# Reshaping a minibinder against a Luteipulveratus nitroreductase

The target is a nitroreductase from Luteipulveratus, or possibly one domain of it.

Target sequence: MWQKANPRNITMAQWLPYFFVVLETTGRRTGEARQVPVARGPIEGDVAWLISVHGSHANYAHNIADDPRVRLRVGRNWRAGSARLEPMDPKILAMFSPFAKFGMRMTEHDPQLVRIDLDPR

Its site combines aromatic and other nonpolar side chains with a few basic ones, and the binder is a helical miniprotein of 66 residues.

Starting binder: MTRKERLLEAVKSLRERLRRSGEASPKTLRRFTKLIEFIEETPPEEVTPGYVMEILVIVILILMFN

Computed backbone of the complex, before any changes:
Amino acid sequence: MWQKANPRNITMAQWLPYFFVVLETTGRRTGEARQVPVARGPIEGDVAWLISVHGSHANYAHNIADDPRVRLRVGRNWRAGSARLEPMDPKILAMFSPFAKFGMRMTEHDPQLVRIDLDPR
Amino acid sequence: MTRKERLLEAVKSLRERLRRSGEASPKTLRRFTKLIEFIEETPPEEVTPGYVMEILVIVILILMFN
Repeated sequence: MWQKANPRNITMAQWLPYFFVVLETTGRRTGEARQVPVARGPIEGDVAWLISVHGSHANYAHNIADDPRVRLRVGRNWRAGSARLEPMDPKILAMFSPFAKFGMRMTEHDPQLVRIDLDPR
Repeated sequence: MTRKERLLEAVKSLRERLRRSGEASPKTLRRFTKLIEFIEETPPEEVTPGYVMEILVIVILILMFN
């Protein structure tokens, strides 16, 4: 529901920008852009945070490990940056909305943080 | 009653009505149970009007994917 890759879920990110963003990574096997809707996390200055509810098992987690260059769509605006997975940190988690925290609670895996160091505007 | 208590009562009542009517799938009922647990674990002072609005969005999404 929160993290399933589905073309209609990507469209939902355009209609529900308060709750979702789109993370674009480079496919590890294909070299092609892969877009996944993710629950919106805090964006402070040039750092964006997301929760990978599948942790290191997510396809985009594998893509990030191979090529950390990503793009993040918030509403209608894209920003490029470099991403990495980080262990869950309660101080960072506290900055997430109830919506994102509930989505994390539904996971079948150990969730991890995604830190994106966004390029300067 | 606190805002947290009112929210819990509303969500629990909805889950029970859906259970009795048979209109909710077992998966939907489990999602409501997990939502109730999430609210119960939230300190009462964090159950703001904004928090309640987000819970209502979650309820709508759970029902949409019933």

On the target, one helix presents P98, F99, K101, F102, R105 and M106, with Y18 and F19 on a nearby loop. The binder's second helix lies against F102, R105 and M106, while its third meets P98, F99 and the loop. All structures and binding outcomes here come from computation, not measurement. Each mutant is made from the template, meaning the best design so far, and judged against it.

## R31F and L35M

This mutant is predicted to keep roughly the template's affinity. Both swaps sit in binder helix 2, where position 31 still touches target M106 and position 35 still touches F102. Neither finds a new partner, and the pair is not kept.

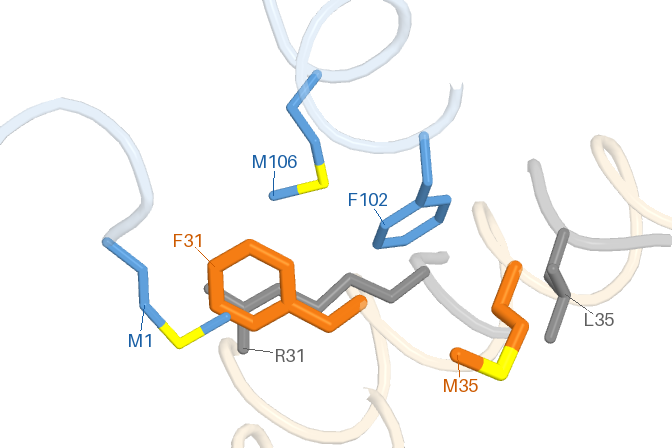
R31F and L35M, with old side chains in gray, new ones in orange, and target M1, F102 and M106 in blue. Each close-up shows one of several predicted models, with close polar atoms joined by dashes; the discussion ignores those that don't recur across predictions.

## R31E

For modelled binding, R31E is detrimental. Glutamate rests against target M106 just as arginine does, so the contacts don't explain the cost of reversing the charge. The template keeps R31.

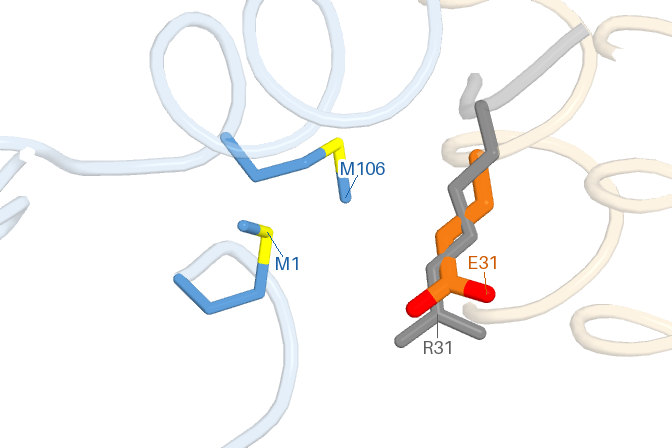
R31E with target M1 and M106.

## I58W

The I58W mutant is expected to bind about as well as the template. In helix 3, isoleucine touches target W2, F99 and F102. Tryptophan gives up W2, reaches G103 and M106, and hydrogen-bonds to the F99 backbone. Binder E54 also gains packing against F99, while K34 loses M106. The gains and losses may cancel, and I58 stays.

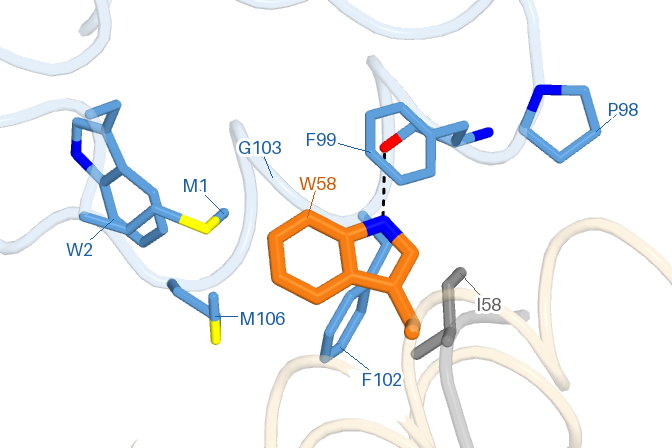
I58W among target W2, F99, F102, G103 and M106.

## Y51W

With Y51W, computed binding goes down. Either ring at this helix 3 position lies against target P98, and binder L61 even picks up target M12. The contacts offer no clear cause, and the swap is dropped.

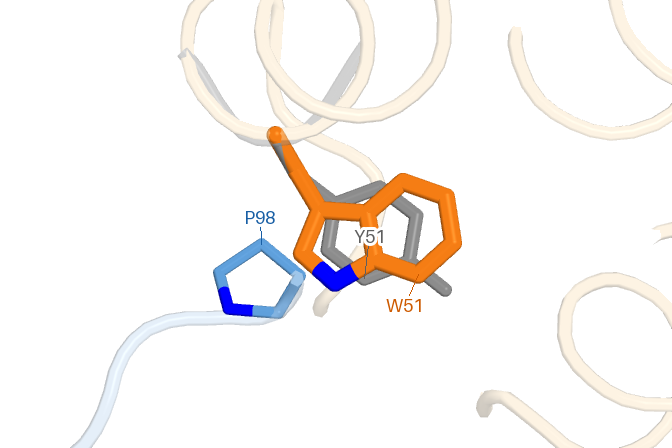
Y51W beside target P98.

## V57F

Carrying V57F, the binder is predicted to attach more firmly. Valine reaches only target F19 from helix 3, whereas phenylalanine settles among W15, F19, F20 and F99. The larger ring probably fills an aromatic hollow that valine leaves mostly open. Nearby, binder M53 and E54 now lean on target Y18, and E54 adds a hydrogen bond to S97. This mutant becomes the template.

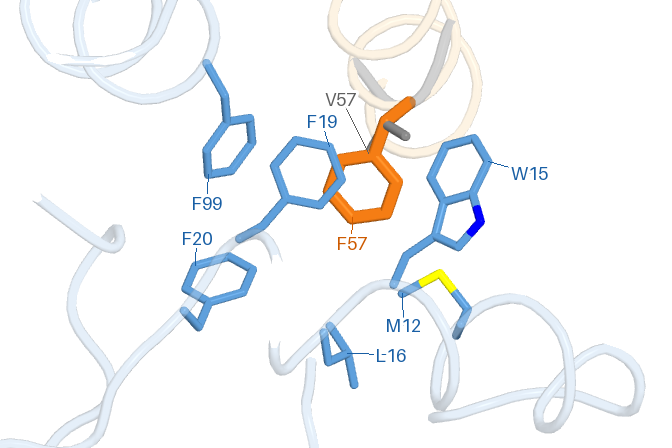
V57F with target W15, F19, F20 and F99, the old binder superimposed on the new pose.

## F38H and E54K

Introducing F38H and E54K sharply lowers predicted affinity, and the binder cannot be placed reliably. In the template, F38 on helix 2 contacts target P98, K101, F102 and R105, while E54 on helix 3 hydrogen-bonds to Y18, S97 and the F99 backbone. Histidine offers less nonpolar surface, and lysine cannot accept hydrogen bonds as a carboxylate does. Either swap could be responsible.

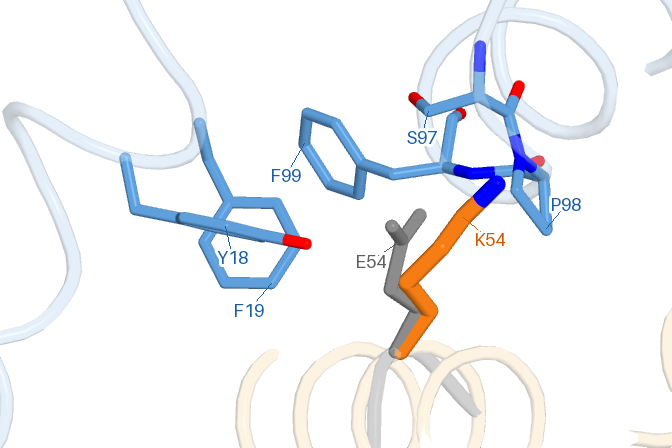
E54K overlaid on the template's pose, with target Y18, S97 and F99.

## E41H and L61G

This mutant is expected to lose a great deal of affinity, and its position on the target is uncertain. Binder E41, in helix 2, normally forms a salt bridge with target R105, and L61, in helix 3, covers M12 and F99. Histidine removes the negative charge, while glycine removes a side chain and may loosen the helix. Their effects cannot be separated.

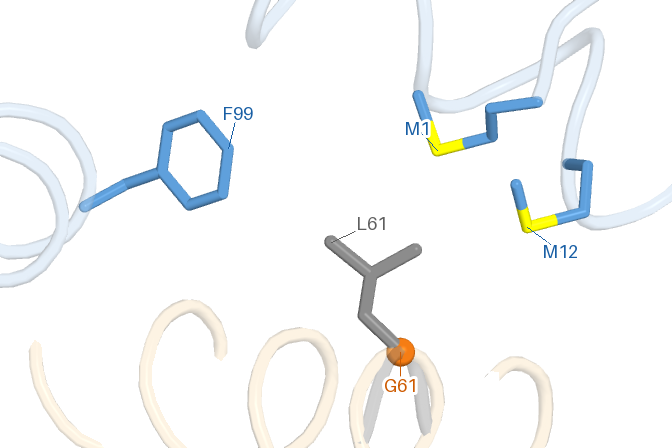
L61G placed on the template's pose, near target M1, M12 and F99.

## L35V and F57Y

For computed binding, L35V with F57Y is severely detrimental, leaving no trustworthy complex. Valine shortens the binder side chain that meets target F102. Tyrosine would bring a hydroxyl among target W15, F19, F20 and F99, where burying it could be costly, though neither swap is tested alone.

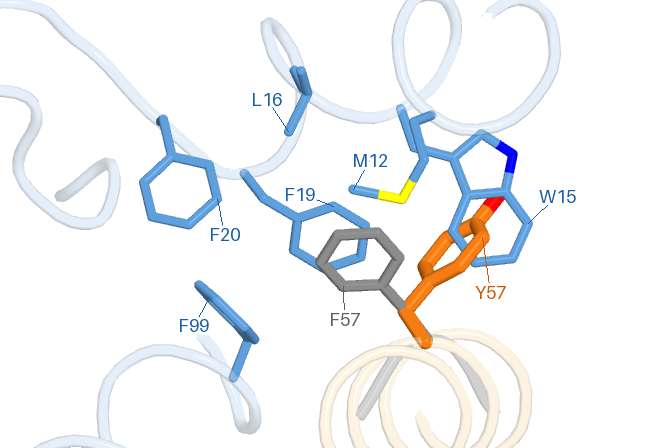
F57Y superimposed on the template's pose, with target W15, F19, F20 and F99.

## Y51T and E54F

This mutant is predicted to bind far worse, with no dependable bound arrangement. Threonine removes the binder ring that rests on target P98, and phenylalanine cannot reproduce the side-chain hydrogen bonds of binder E54. Both losses plausibly contribute.

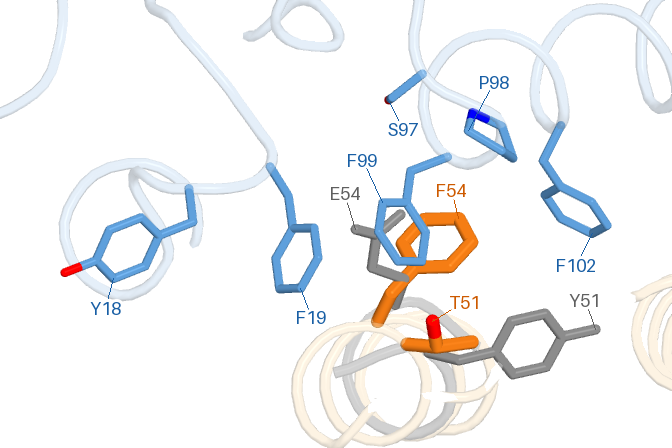
Y51T and E54F with target Y18, S97, P98 and F99.

## F57I

With F57I, modelled binding falls steeply. Like the original valine, isoleucine touches only target F19, giving up W15, F20 and F99. Binder M53 and E54 also lose their hold on target Y18. This lone swap suggests that the phenyl ring both fills the hollow and helps seat its neighbours, so hydrophobicity alone seems insufficient. F57 stays.

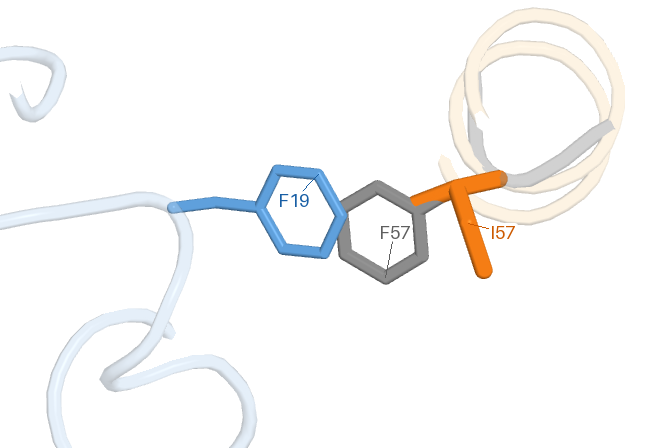
F57I beside target F19, the old binder overlaid on the new pose.

## I58W alongside F57

Carrying I58W, the current template is predicted to attach much less firmly. Tryptophan makes the same contacts as before, and again binder E54 gains packing on target F99 while K34 loses M106. This time, however, E54 also loses its hydrogen bond and packing with target Y18. Adjacent bulky rings may keep helix 3 from seating against the loop, which would explain why a swap tolerated beside valine is rejected beside phenylalanine.

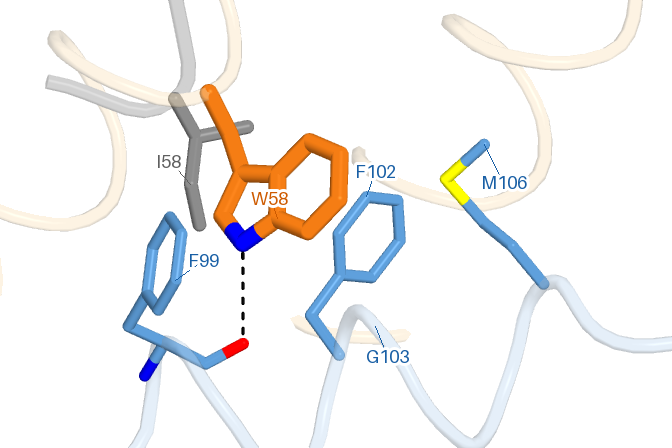
I58W with target F99, F102, G103 and M106.

## F57L and I58M

Introducing F57L and I58M greatly lowers expected affinity and leaves the binding geometry unresolved. Both positions remain nonpolar, but leucine lacks the flat ring, and methionine is more flexible than the isoleucine lying against target F99 and F102. Losing the ring is a plausible cause given F57I, although I58M may share the blame.

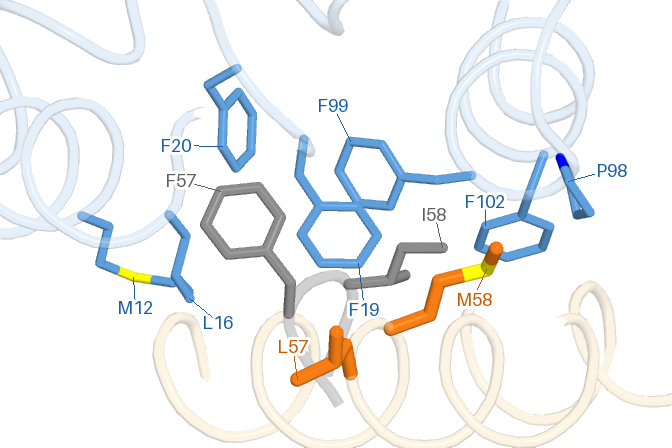
F57L and I58M among target F19, F20, F99 and F102.

## M53F and E54D

This helix 3 mutant is predicted to gain affinity. M53 touches target W15 and Y18, whereas F53 lies against Y18 and F19. The shorter D54 keeps the hydrogen bonds to Y18 and the F99 backbone, loses the one to S97, and trades packing on Y18 for F99. Binder L61 also reaches target W2.

An added ring may suit the aromatic loop while aspartate preserves the polar anchor, but neither swap can be credited alone. Both join V57F in the template.

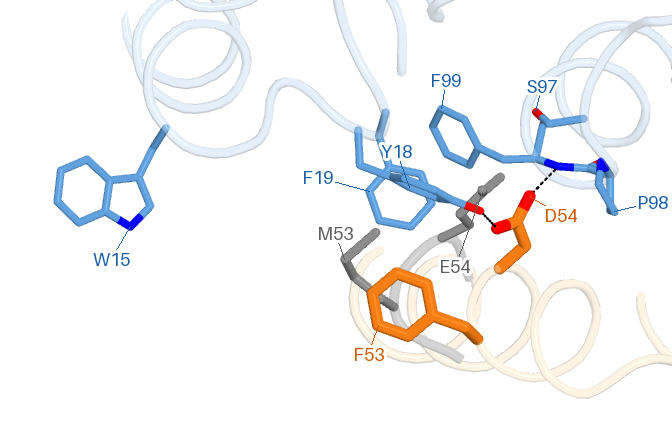
M53F and E54D with target W15, Y18, F19, S97 and F99.

## I62F

For predicted binding, I62F is about neutral. I62 in helix 3 has no persistent partner, and phenylalanine reaches target F102. Other binder residues already cover that ring, perhaps leaving little to gain. The swap is not kept.

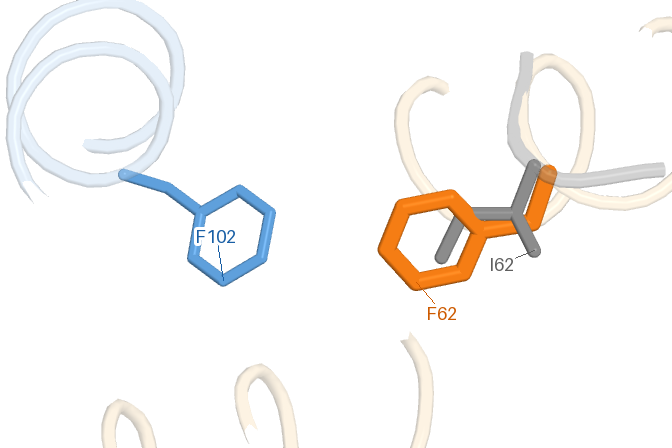
I62F beside target F102.

## F38P

The F38P mutant is computed to bind far worse, and no convincing complex emerges. It removes the ring spanning target P98, K101, F102 and R105. Proline also lacks the backbone NH needed for helical hydrogen bonding, so lost packing and a distorted helix 2 are both possible causes.

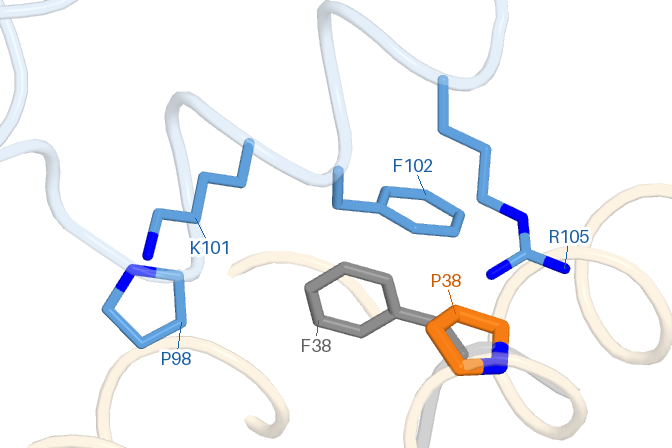
F38P set on the template's pose, with target P98, K101, F102 and R105.

## K34R

With K34R, predicted binding stays about level. Lysine in helix 2 touches target F102 and M106. Arginine keeps the charge and the M106 contact, but exchanges F102 for a hydrogen bond to the R105 backbone. The trade appears even, and K34 remains.

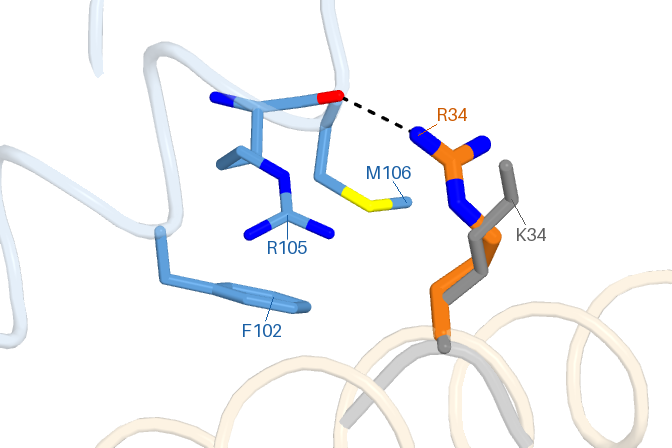
K34R with target F102, R105 and M106.

## D54E and F57H

Carrying D54E and F57H, the binder is expected to attach far less firmly, and its placement becomes unreliable. In this template, F57 is surrounded by target M12, L16, F19, F20 and F99, a poor setting for a smaller, polar histidine. Glutamate serves at position 54 in earlier templates, so F57H is the likelier cause, though glutamate is not tested separately beside F53.

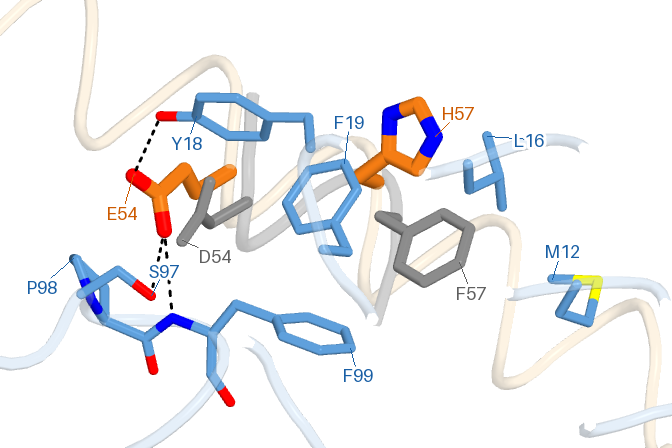
D54E and F57H among target M12, L16, Y18, F19 and F99.

## The design with M53F, E54D and V57F

The best design carries these three swaps, all in helix 3. It is predicted to bind far better than the start, and its interface is modelled with confidence.

Final binder: MTRKERLLEAVKSLRERLRRSGEASPKTLRRFTKLIEFIEETPPEEVTPGYVFDILFIVILILMFN

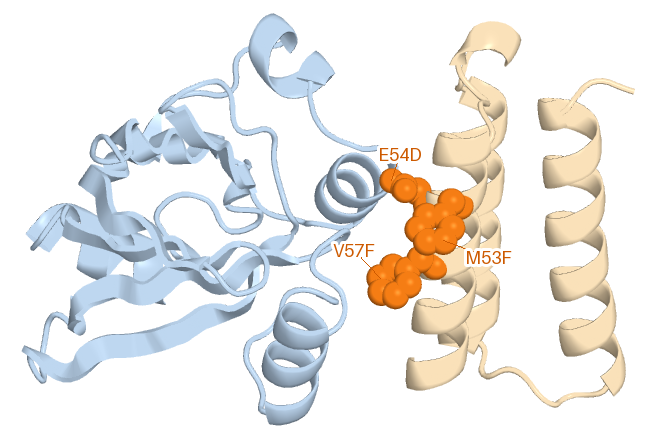
The final complex, with the target pale blue, the binder pale orange, and the side chains changed by M53F, E54D and V57F as orange spheres.

## What this target wants

The predictions most clearly favor phenylalanine at binder position 57, among target F19, F20 and F99. Valine and isoleucine fall short there, and tyrosine, leucine and histidine each appear in poorly faring double mutants. They also favor F53 paired with D54, which puts a ring against the target loop and an acid within hydrogen-bonding reach of Y18 and the F99 backbone.

Around that core, the favored binder keeps Y51 on target P98, aliphatic I58 and L61 on F99, F38 across the target helix, and acidic E37 and E41 paired with R105. The predictions argue against tryptophan at 51, tryptophan at 58 beside F57, glutamate at 31 and proline at 38. Paired swaps also caution against glycine at 61 or losing the acid at 54. Extra contacts alone, as at 62, need not improve predicted binding.